Student: What is the target?

Tutor: It is a homeodomain-like domain-containing protein, or possibly one domain of it. The partner is a 70-residue minibinder.

Student: Here are the starting sequences.

Target: MSKEPINVLLDIHTKLSSFPVLFREKVCEECNWSTPTFYRKMRGKDKPNPKEKGKITPALSNAEKQKIIEIMEEVYASGGEYMEKYRKVSAK

Starting binder: MSTDTVLDIIYKFITDFAEKFKDKVDKFRKNLSNDDDSDTTDELFAKLIDFFMKMWKKFVEVVRKALKES

Where is the site?

Tutor: The binder's two helices lie against a mostly helical target surface that includes Leu9 to Pro20 and Asn62 to Arg87. All structures and binding outcomes here are computational predictions, judged by a model's score for the interface rather than measured.

Student: What about Ser2→Met? This binder loop residue has no steady contact with the target.

Tutor: The modelled interface deteriorates, and the binder's placement becomes uncertain. The contacts don't explain why, and we keep the starting sequence as the working design.

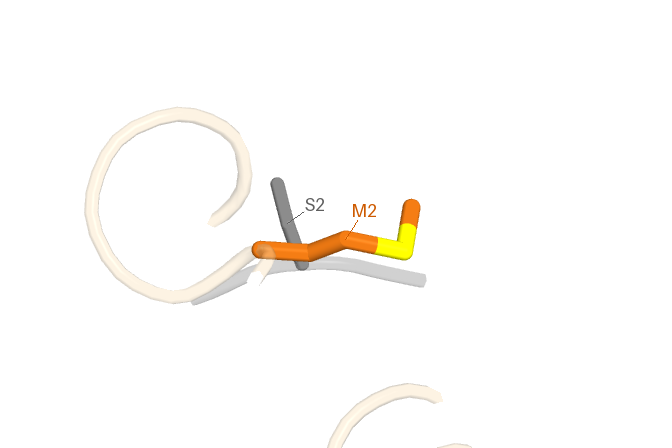
Ser2→Met, with no target residue near enough to draw; close-ups show old side chains gray, new ones orange and target residues blue. Each close-up shows one of several predicted models, with close polar atoms joined by dashes; the text goes by what most predictions agree on, which may be fewer bonds.

Student: And Tyr11→Arg, Leu32→Met and Leu67→Thr together? Tyr11 rests on target Met83 and Arg87, hydrogen-bonding to their backbones. Leu32 meets target Asn62 and Gln66, and Leu67 meets Leu9, Leu10 and His13.

Tutor: This variant is far inferior by the score, with no reliable binding arrangement. Charge repulsion at position 11 or lost hydrophobic bulk at 67 could contribute, but neither is isolated.

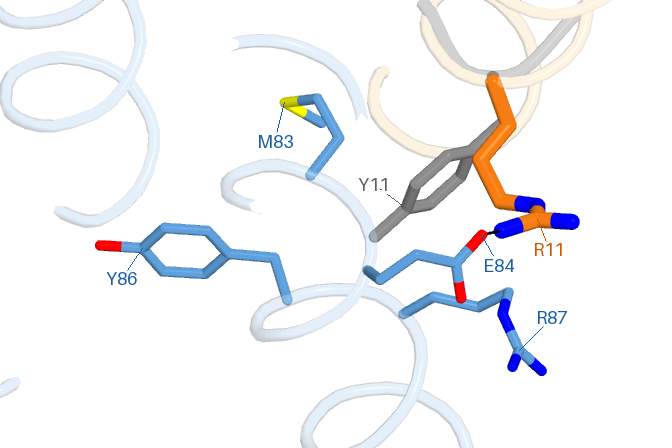
Tyr11→Arg beside target Met83, Glu84, Tyr86 and Arg87.

Student: Ser38, in the binder's second helix, has no lasting target contact. What does Ser38→Asp do?

Tutor: It is expected to reduce affinity, and the model cannot place the binder confidently. The added charge neighbours several binder aspartates, though the contacts offer no explanation.

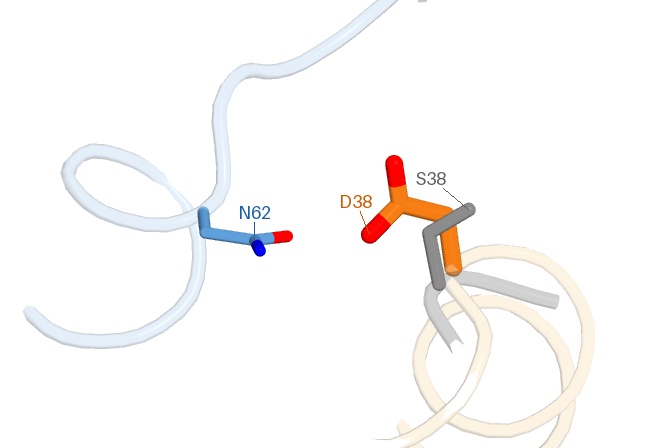
Ser38→Asp near target Asn62.

Student: What about Leu67→Trp, against target Leu9, Leu10 and His13?

Tutor: The modelled interface deteriorates, leaving the docking in doubt. Leucine may fit this patch in a way the larger, rigid ring cannot.

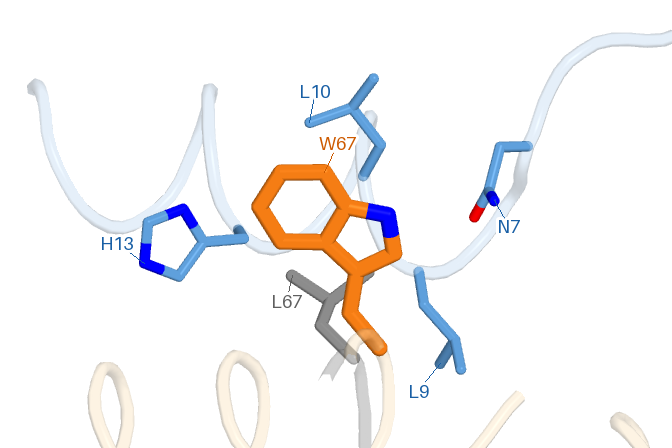
Leu67→Trp with target Leu9, Leu10 and His13.

Student: Met53, also in the second helix, makes no consistent target contact. How does Met53→Tyr fare?

Tutor: The modelled interface improves, and this becomes the working design. Tyr53 reaches target Pro20 and Phe23, probably covering hydrophobic surface that methionine leaves unused. Binder Phe52 also gains target Phe23, while binder Met55 and Trp56 gain Tyr76.

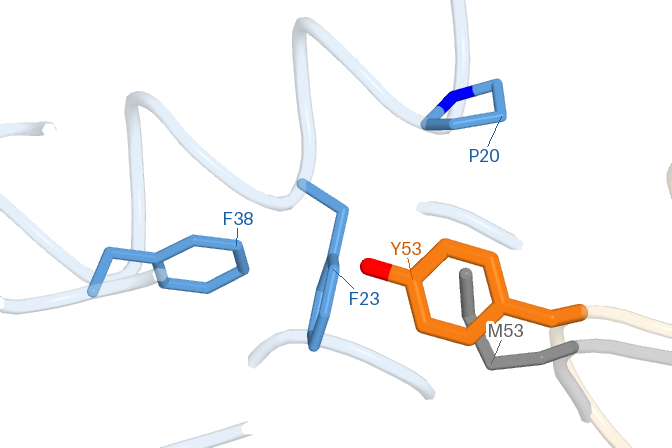
Met53→Tyr with target Pro20, Phe23 and Phe38.

Student: And Asp42→Ser? The aspartate forms a salt bridge with target Lys65 but sits near the like charge of target Asp46.

Tutor: That is expected to reduce affinity greatly. Serine hydrogen-bonds to both residues, yet a few contacts elsewhere disappear. The salt bridge seems worth more than relief from the repulsion.

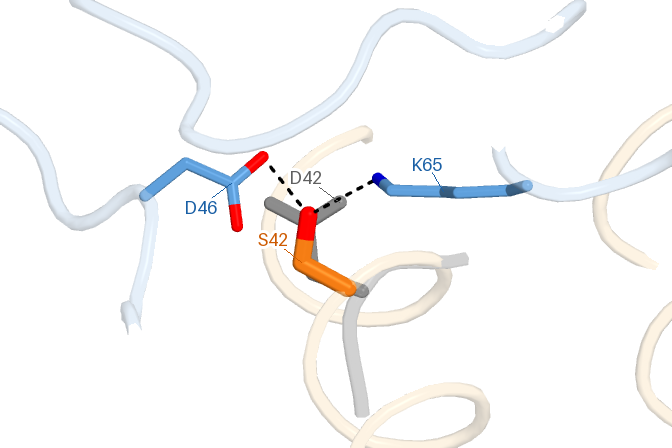
Asp42→Ser with target Asp46 and Lys65.

Student: Binder Phe59 only grazes target Leu16. What happens with Phe59→Trp?

Tutor: The variant is about level by the score, so phenylalanine stays. Tryptophan contacts target Leu16 and Tyr76, but binder Met55 loses Tyr76, which may offset the gain.

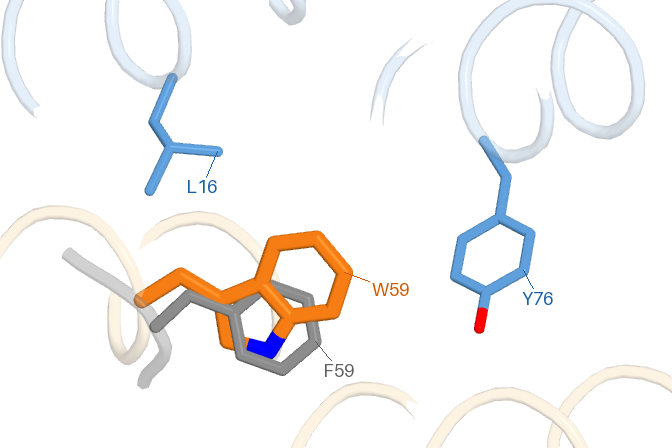
Phe59→Trp with target Leu16 and Tyr76.

Student: What about Val25→Arg, where the first helix rests on target Ile69?

Tutor: It is inferior by the score. Arginine keeps Ile69 and adds a salt bridge to target Glu73, but binder Arg29 already pairs with that glutamate, so the benefit may be small. Further off, binder Tyr11 trades its Met83 contact and backbone hydrogen bonds for a bond to target Glu84.

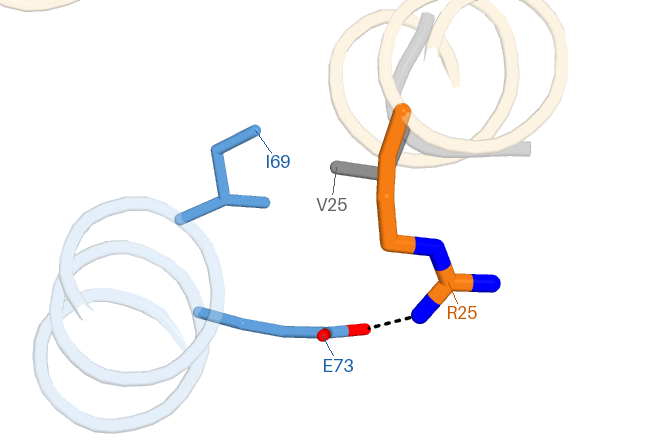
Val25→Arg with target Ile69 and Glu73.

Student: Binder Leu48 also leans on target Ile69. How about Leu48→Gln?

Tutor: The modelled interface deteriorates sharply, and no dependable complex emerges. A polar amide probably suits this hydrophobic spot poorly.

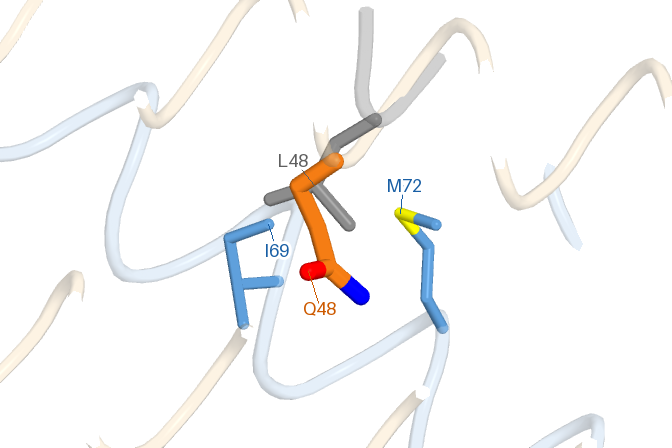
Leu48→Gln with target Ile69 and Met72.

Student: And Tyr11→Lys by itself, replacing the ring against target Met83 and Arg87?

Tutor: The edit is expected to reduce affinity. Lysine retains contact with Arg87 but loses Met83 and both backbone hydrogen bonds. Like the earlier arginine, it puts positive charge beside a positive residue, where a neutral ring likely fits better.

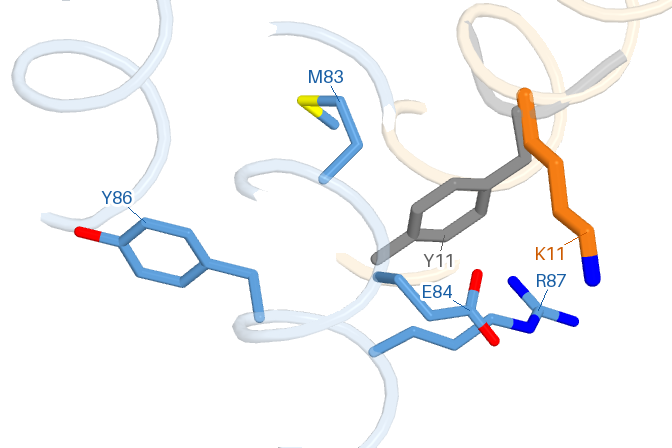
Tyr11→Lys with target Met83, Glu84, Tyr86 and Arg87.

Student: What of Asp4→Ala, Phe21→Tyr and Leu48→Tyr together? Asp4 brushes target Ser90, Phe21 lies against Met72 and Glu73, and Leu48 against Ile69.

Tutor: By the score, the combination is far inferior, and its binding geometry is uncertain. The tyrosines may crowd the interface or bury their hydroxyls, but no single edit can be blamed.

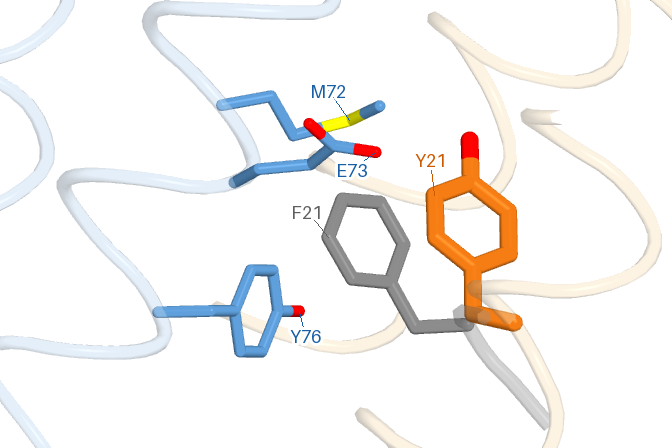
Phe21→Tyr with target Met72, Glu73 and Tyr76.

Student: Binder Ile14 touches target Tyr76 and Met83, and its backbone hydrogen-bonds to Tyr76. What does Ile14→His do?

Tutor: It is expected to enhance affinity and joins the working design. Histidine keeps those interactions, reaches target Gly80 and adds a hydrogen bond to the Tyr76 backbone. A flat, polar ring probably suits the backbone exposed near that glycine. Binder Asp8 also gains a salt bridge with target Arg87, although binder Tyr11 loses its bonds to the target backbone.

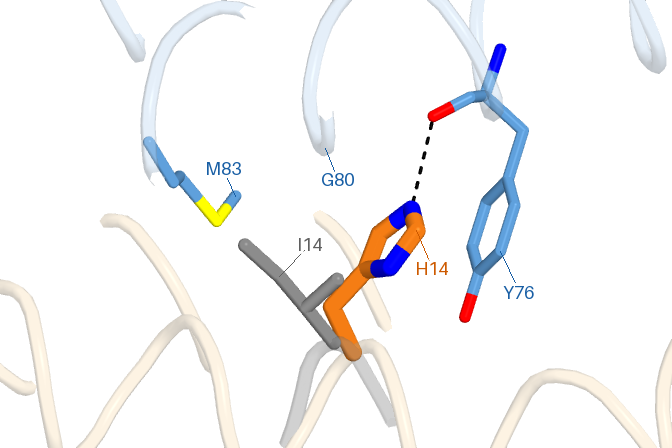
Ile14→His with target Tyr76, Gly80 and Met83.

Student: And Thr3→Gly, where the start of the first helix contacts target Val8?

Tutor: The modelled interface improves, so glycine is carried forward. It merely skims target Val8, Leu9 and Ile12. Binder Ala66 gains target Leu9, while binder Ile10 loses Leu16. Removing the side chain may let the helices settle differently, though the contacts give no clear reason.

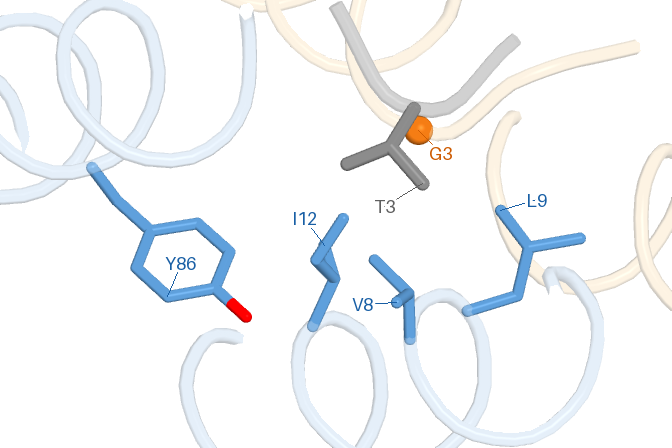
Thr3→Gly with target Val8, Leu9, Ile12 and Tyr86.

Student: How does Asp42→Ser fare in this working design? Aspartate still pairs with target Lys65, close to Asp46.

Tutor: Again the modelled interface deteriorates greatly. Serine makes the same hydrogen bonds, strengthening the inference that the charge pair matters.

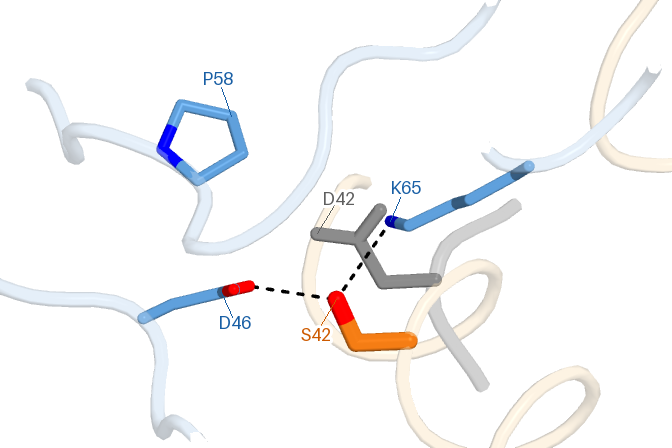
Asp42→Ser with target Asp46, Pro58 and Lys65.

Student: What about Phe52→Met? That binder ring sits among target Phe23, Met72 and Val75.

Tutor: A large drop in affinity is predicted. Methionine keeps Phe23 and Met72 but misses Val75, and binder His14 loses its bond to the target's Tyr76 backbone. The broad ring probably fills this hollow better than a flexible chain.

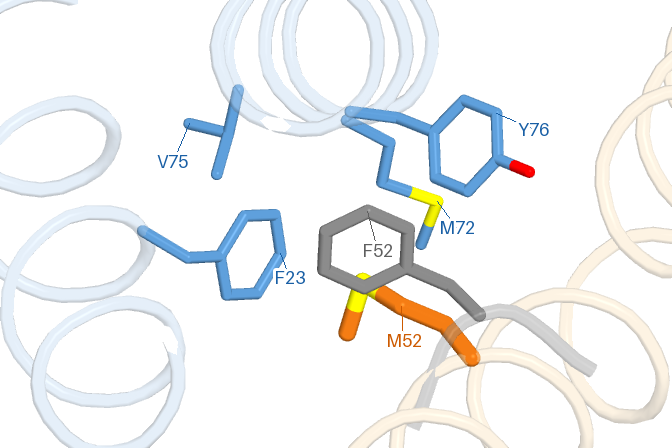
Phe52→Met with target Phe23, Met72, Val75 and Tyr76.

Student: And Leu7→Ile, Phe21→Leu and Met55→Ile together? Leu7 touches target Ile12, Tyr86 and Arg87; Phe21 touches Met72, Glu73 and Tyr76; Met55 touches Tyr76.

Tutor: This variant is superior by the score, and all three edits enter the working design. Ile7 adds target Met83, Leu21 keeps only Tyr76, and Ile55 stays on Tyr76. Binder Leu48 gains target Met72, while binder Trp56 and Phe59 lose Met83. The hydrophobic surfaces may fit more snugly, but the credit belongs to the set.

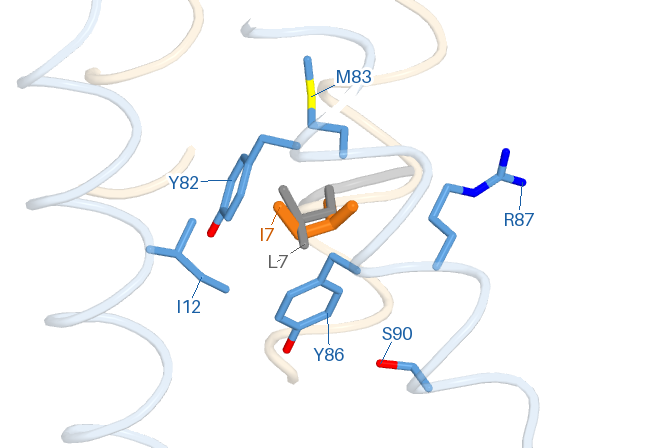
Leu7→Ile with target Ile12, Met83, Tyr86 and Arg87.

Student: What happens with Leu21→Ser, at that contact with target Tyr76?

Tutor: It is expected to reduce affinity severely, and the model loses confidence in the complex. Small, polar serine presumably cannot cover the ring as leucine or phenylalanine does.

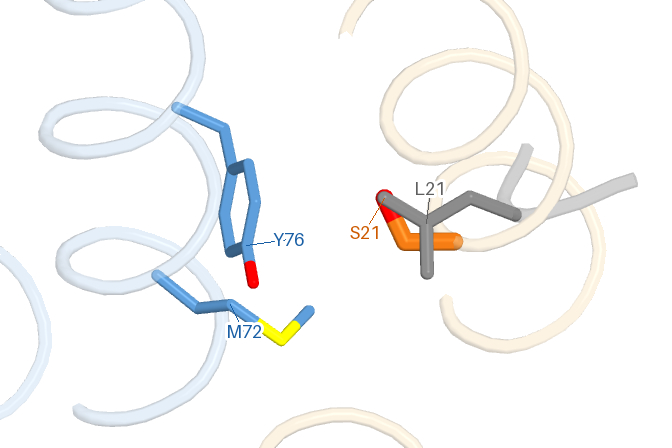
Leu21→Ser with target Met72 and Tyr76.

Student: Binder Ala18 makes only glancing contact with target Tyr76. What about Ala18→Thr?

Tutor: The modelled interface is essentially unchanged in quality, so alanine stays. Thr18 hydrogen-bonds to Tyr76 through its own backbone, and binder Phe59 regains target Met83, but these apparently add little.

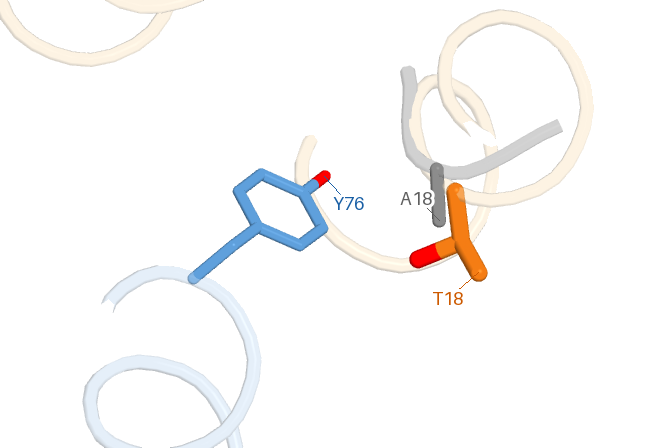
Ala18→Thr beside target Tyr76.

Student: Which design is best overall?

Tutor: The one carrying Thr3→Gly, Leu7→Ile, Ile14→His, Phe21→Leu, Met53→Tyr and Met55→Ile. It is far superior to the start by the score, with a confidently predicted interface.

Final binder: MSGDTVIDIIYKFHTDFAEKLKDKVDKFRKNLSNDDDSDTTDELFAKLIDFFYKIWKKFVEVVRKALKES

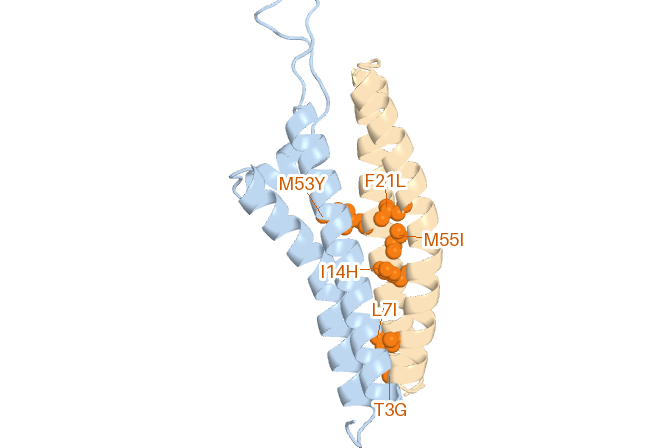
The final complex, with the target pale blue, the binder pale orange and side chains that differ from the start as orange spheres.

Student: So what does this target want from a binder?

Tutor: The predictions favor a hydrophobic core with a few well-placed polar groups. On the binder's second helix, that means aromatic rings at 52 and 53 around target Phe23, and leucines at 48 and 67, against target Ile69 and Leu9 respectively. Binder Phe45 and Trp56 also contact the target broadly, though no variant tests them.

On the first helix, they favor tyrosine at 11 against target Met83 and Arg87, histidine at 14 by the target backbone near Gly80, a hydrophobic side chain at 21 against target Tyr76, and glycine at 3. Isoleucines at 7 and 55 are supported only together with Leu21. Binder Asp42 should keep its salt bridge to target Lys65.

The predictions argue against positive charge at 11 or 25, serine at 21 or 42, glutamine at 48, methionine at 52 and tryptophan at 67. Even positions without steady contacts can be sensitive, as 2 and 38 show, and an extra contact is not enough by itself to improve the modelled interface.